User: How does this starting minibinder sit on its target, ribosomal RNA large subunit methyltransferase H from Bdellovibrionales?

Starting design: MEEEFKEDEPLFKALLEALIRLVKRKGKVSEKTIKSFVEMMEFVKEVWPELYEKLKKRLIEALNS

Target: MKFILYNLATAKEPWADEVSELYKKKISFFIPFDIQSLKAKKSAREDADFKRNEESELILKNINSDDYVVLFDERGSVLDSIQFSKKVENILGSSKKRAIFIIGGAFGVNEEVRKRADLKVALSPMVMNHLMAQAMSLEQIYRAFTIIKKIPYHNI

Reply: It lies against the target with two helices. On the first, Leu11 nestles among target Met132, Ala135, Met136 and Glu139, while Arg21 and Arg25 form salt bridges with target Glu18. On the second, Ser36 and Met40 meet target Trp15, and Phe43 rests on target Met128 and Met132. All structures and binding changes here are computed predictions, not measurements.

User: What does mutating the binder's aspartate 8 to lysine do?

Reply: Asp8, on the first helix, pairs with target Arg143 but sits near the negative Glu139. The variant is a better predicted binder and becomes the reference. Lys8 forms a salt bridge with target Glu139, hydrogen bonds to Gln140 and touches Met136, though it lies near the positive Arg143. The pose shifts, and binder Glu7 now pairs with that arginine. Relief of the repulsion from Glu139 probably helps.

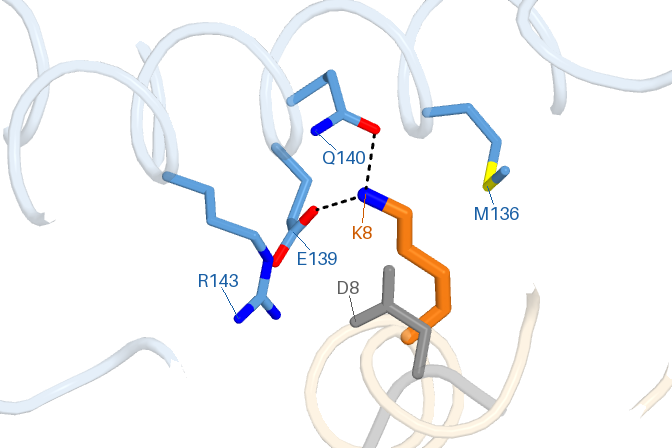
Aspartate 8 to lysine, with the old side chain gray, the new one orange, and target Met136, Glu139, Gln140 and Arg143 blue. These views use one predicted model apiece and draw its polar contacts as dashes; the discussion ignores those that don't recur across predictions.

User: And methionine 40 to glutamate?

Reply: Met40, on the second helix, lies against target Trp15 and Met132. Glutamate makes a far poorer predicted binder, with no reliable placement on the target. Burying a charge between these hydrophobic side chains is probably too costly.

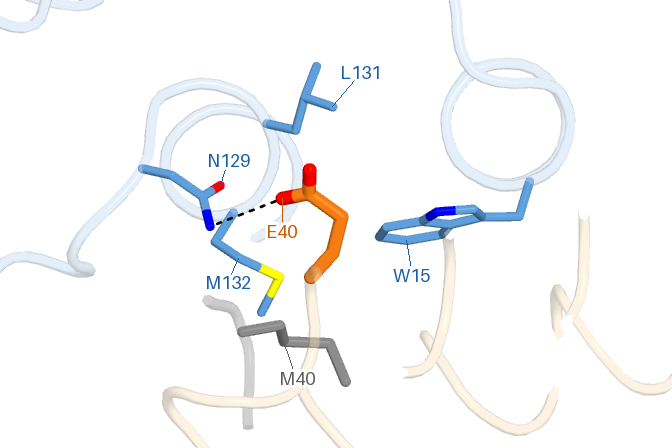
Methionine 40 to glutamate, with target Trp15, Asn129, Leu131 and Met132.

User: What about methionine 1 to phenylalanine?

Reply: Met1, at the binder's tip, touches Pro125 and Met126 in a target loop. Predicted binding is about the same, so the reference stays. Phe1 finds no consistent partner, while binder Glu4 gains a hydrogen bond to the backbone of target Ser81. The methionine's contacts seem dispensable.

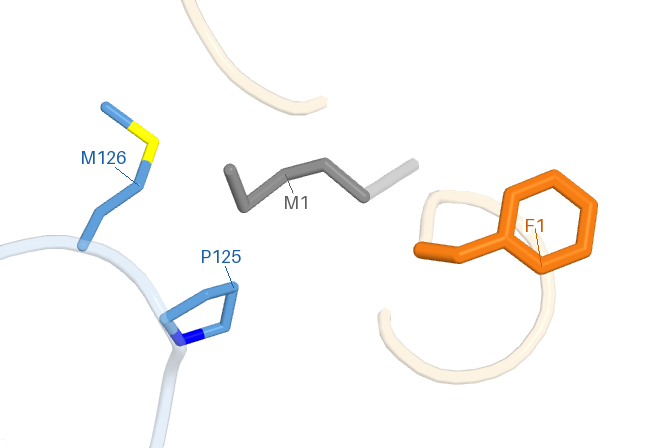
Methionine 1 to phenylalanine, with target Pro125 and Met126.

User: How does glutamate 46 to arginine fare?

Reply: Glu46, on the second helix, rests against target Met126. This variant is neither a better nor a poorer predicted binder, and it is not kept. Arg46 touches the same methionine, suggesting that the sign of the charge matters little here.

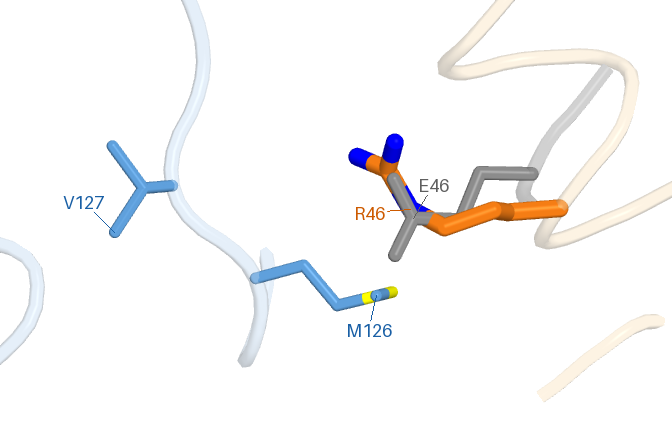
Glutamate 46 to arginine, with target Met126 and Val127.

User: And lysine 32 to methionine?

Reply: From the second helix, Lys32 touches target Ala11 and Glu13 and hydrogen bonds to the backbone of Lys12. The prediction hardly moves, and lysine stays. Met32 has no lasting contact with the target. Other contacts come and go, possibly balancing out.

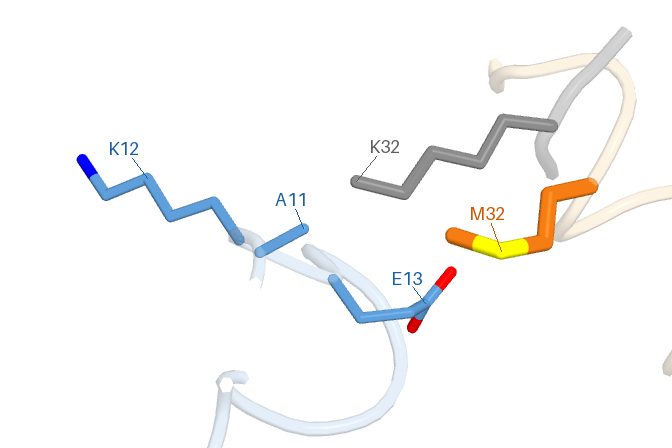
Lysine 32 to methionine, with target Ala11, Lys12 and Glu13.

User: What happens with arginine 21 to tyrosine?

Reply: Arg21, on the first helix, forms a salt bridge with target Glu18. The result is a much poorer predicted binder whose position on the target is uncertain. Tyrosine cannot supply the positive charge, and its rigid ring may also fit badly.

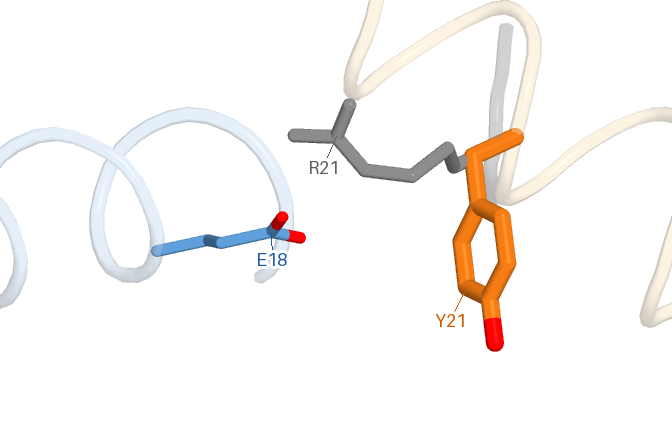
Arginine 21 to tyrosine, overlaid on the reference pose, with target Glu18.

User: And alanine 18 to serine?

Reply: In the reference, Ala18 on the first helix sits against target Trp15. Serine gives a poorer predicted binder. It keeps that contact and adds hydrogen bonds to the target's Trp15 backbone and Glu18, but binder Lys8 loses its salt bridge. The new bonds may not repay the cost of stripping water from the hydroxyl.

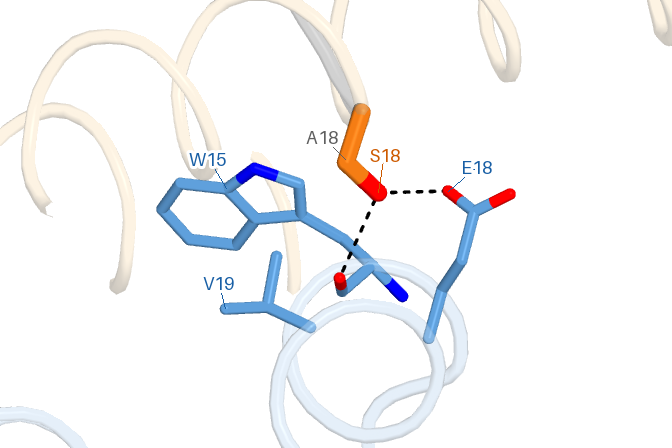
Alanine 18 to serine, with target Trp15, Glu18 and Val19.

User: What does methionine 1 to leucine do?

Reply: Met1 contacts target Pro125 and Met126. The variant is a comparable predicted binder and is not carried forward. Leu1 retains only the proline contact, again suggesting that this end contributes little.

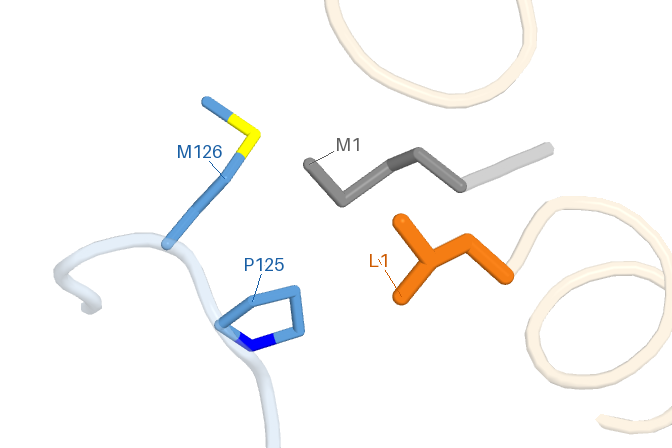
Methionine 1 to leucine, with target Pro125 and Met126.

User: How about glutamate 7 to aspartate?

Reply: Glu7, on the first helix, hydrogen bonds to target Ser81 and holds Arg143 through packing, a salt bridge and a backbone hydrogen bond. Predicted binding is essentially unchanged, so glutamate stays. Asp7 preserves these interactions and also touches target His154, so the shorter acid apparently reaches well enough.

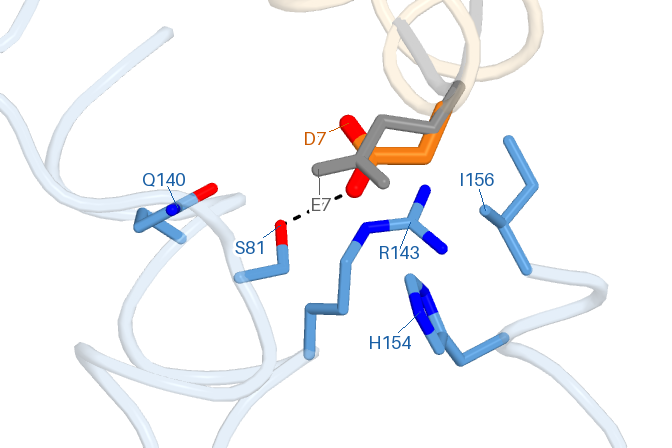
Glutamate 7 to aspartate, with target Ser81, Arg143 and His154.

User: And lysine 8 to isoleucine?

Reply: Lys8 engages target Met136, Glu139 and Gln140, close to Arg143. Isoleucine yields a similar predicted binder, and the reference keeps lysine. The pose shifts, with Ile8 touching only Met136. Since a neutral residue does as well, the earlier gain may owe more to removing aspartate than to adding a salt bridge.

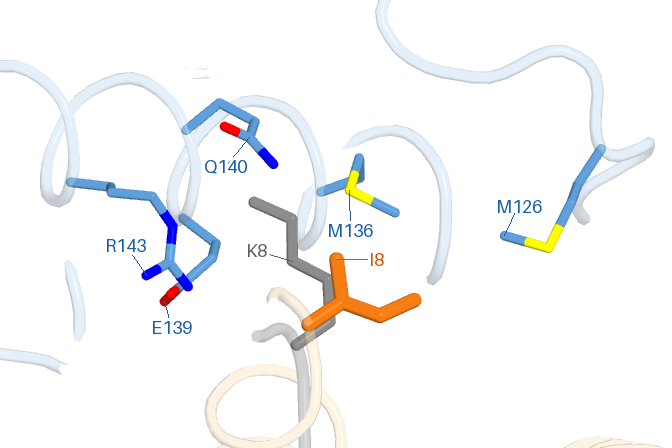
Lysine 8 to isoleucine, with target Met136, Glu139, Gln140 and Arg143.

User: What about alanine 18 to isoleucine?

Reply: Ala18 sets its methyl group against target Trp15. This variant is a far poorer predicted binder, lacking any dependable bound arrangement. The branched side chain is probably too large for the space between the helices of binder and target.

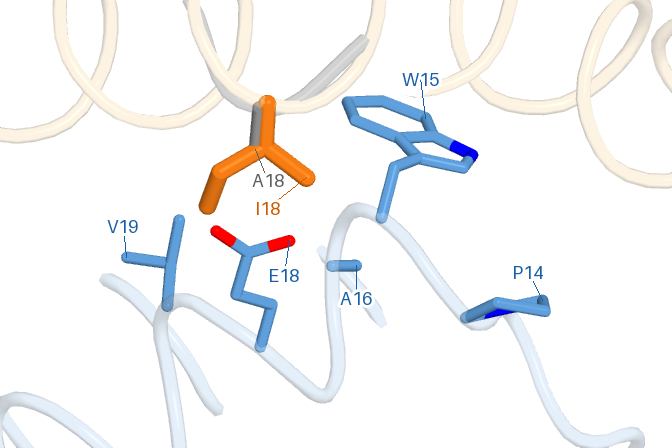
Alanine 18 to isoleucine, overlaid on the reference pose, with target Pro14, Trp15, Glu18 and Val19.

User: And glutamate 7 to glutamine?

Reply: Glu7 links to target Ser81 and Arg143. The prediction stays about level, leaving the reference as it is. Gln7 loses the salt bridge and the Ser81 bond, but keeps the backbone bond to Arg143 and reaches target His154 and Asn155. Binder Glu4 picks up Ser81, and these replacements may offset the losses.

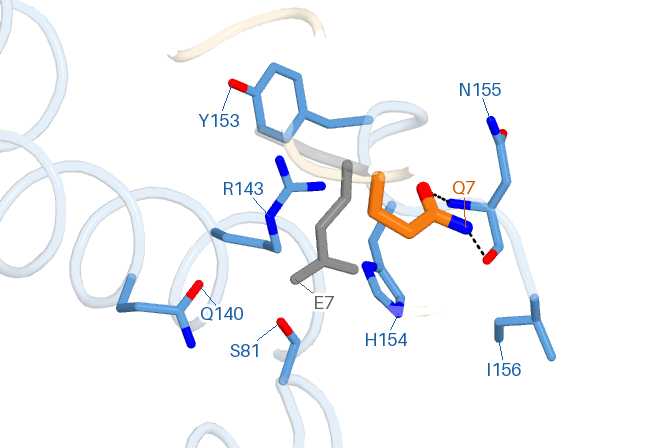
Glutamate 7 to glutamine, with target Ser81, Arg143, His154 and Asn155.

User: How does threonine 33 to tryptophan fare?

Reply: Thr33, on the second helix, touches target Trp15. A much poorer predicted binder results, and it cannot be placed with confidence. A second large ring likely crowds the target's tryptophan.

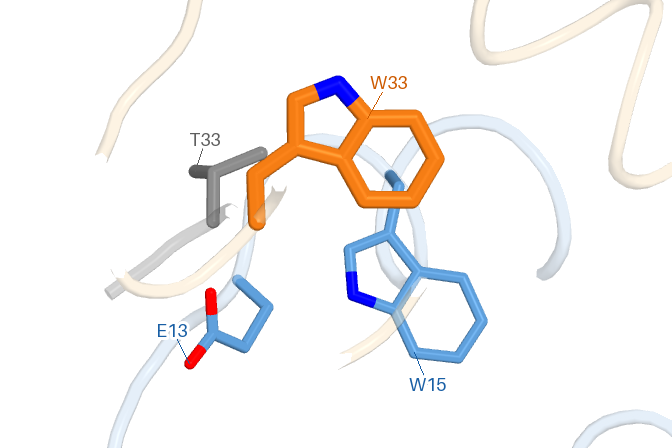
Threonine 33 to tryptophan, with target Glu13 and Trp15.

User: And leucine 19 to phenylalanine?

Reply: Leu19 meets target Trp15 from the first helix. Phenylalanine makes a better predicted binder, and it joins Lys8 in the reference. Phe19 contacts the same tryptophan, while binder Ala18 gains a contact with target Glu18. The aromatic ring plausibly fits more snugly against Trp15.

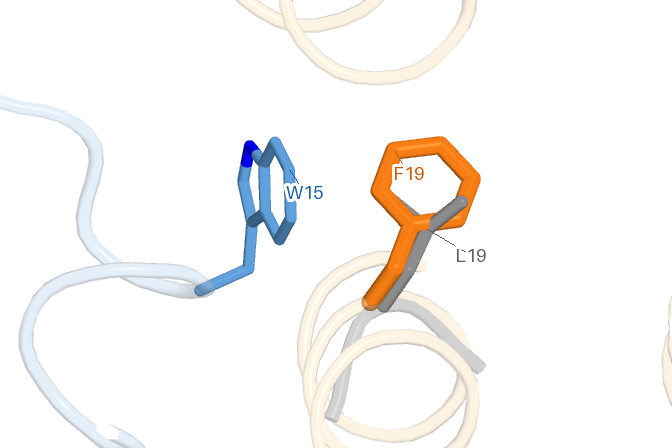
Leucine 19 to phenylalanine, with target Trp15.

User: What about phenylalanine 19 to glutamine?

Reply: Phe19 leans on target Trp15. With glutamine the design is a poorer predicted binder, so phenylalanine stays. Gln19 still reaches the tryptophan, but a polar amide probably suits that surface less than a hydrophobic ring does.

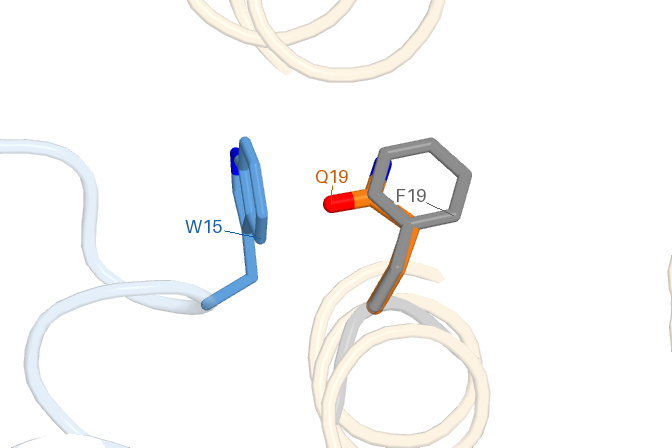
Phenylalanine 19 to glutamine, with target Trp15.

User: What does alanine 18 to glycine do?

Reply: Ala18 now touches target Trp15 and Glu18. The variant is a poorer predicted binder. Gly18 only grazes those residues, and glycine may also loosen the helix. Taken with serine and isoleucine, this suggests a site suited to a small nonpolar side chain.

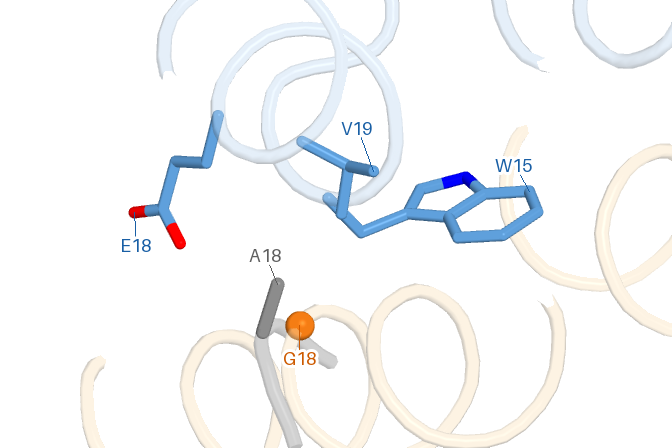
Alanine 18 to glycine, with target Trp15, Glu18 and Val19.

User: And glutamate 46 to tyrosine?

Reply: Glu46 lies against target Met126. Tyrosine gives a better predicted binder, which becomes the reference. Tyr46 has the same partner, so the contacts alone do not explain the gain. Aromatic rings often pack well on methionine, which could be why tyrosine helps where arginine does not.

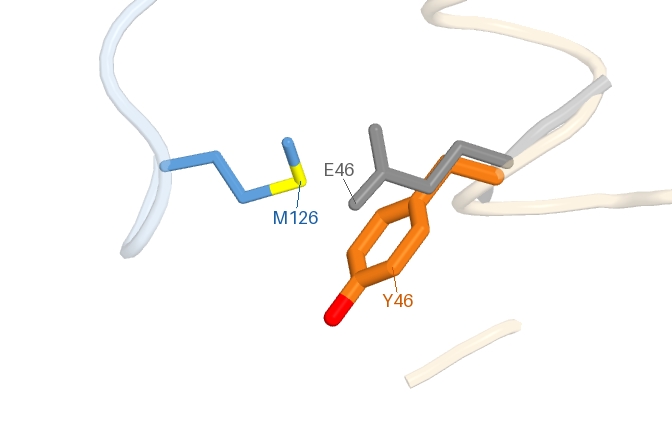
Glutamate 46 to tyrosine, with target Met126.

User: Which design comes out best overall?

Reply: The best predicted binder is: MEEEFKEKEPLFKALLEAFIRLVKRKGKVSEKTIKSFVEMMEFVKYVWPELYEKLKKRLIEALNS

It combines aspartate 8 to lysine, leucine 19 to phenylalanine and glutamate 46 to tyrosine. It is a far better predicted binder than the start, with a confidently modelled interface.

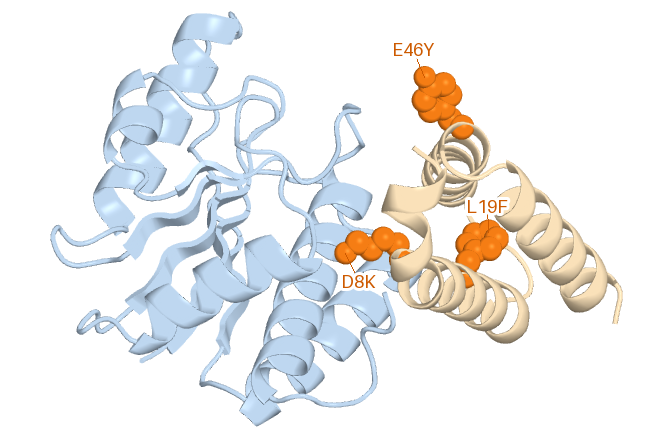
The whole final complex, with the target pale blue, the binder pale orange and the side chains that differ from the start as orange spheres.

User: What does this target want from a binder?

Reply: The predictions favor close, largely nonpolar packing around target Trp15, with an aromatic ring at binder position 19, alanine at 18, methionine at 40 and a compact residue at 33. They also favor binder Arg21 opposite target Glu18, and Tyr46 against target Met126. Binder Leu11, Leu15 and Phe43 cover further hydrophobic surface, though no variant tests them.

Position 8 accepts lysine or isoleucine, while positions 1, 7 and 32 tolerate the mutations tried. The predictions argue against aspartate at 8, glutamate at 40, glutamine at 19, tyrosine at 21, bulk at 18 or 33, and serine or glycine at 18.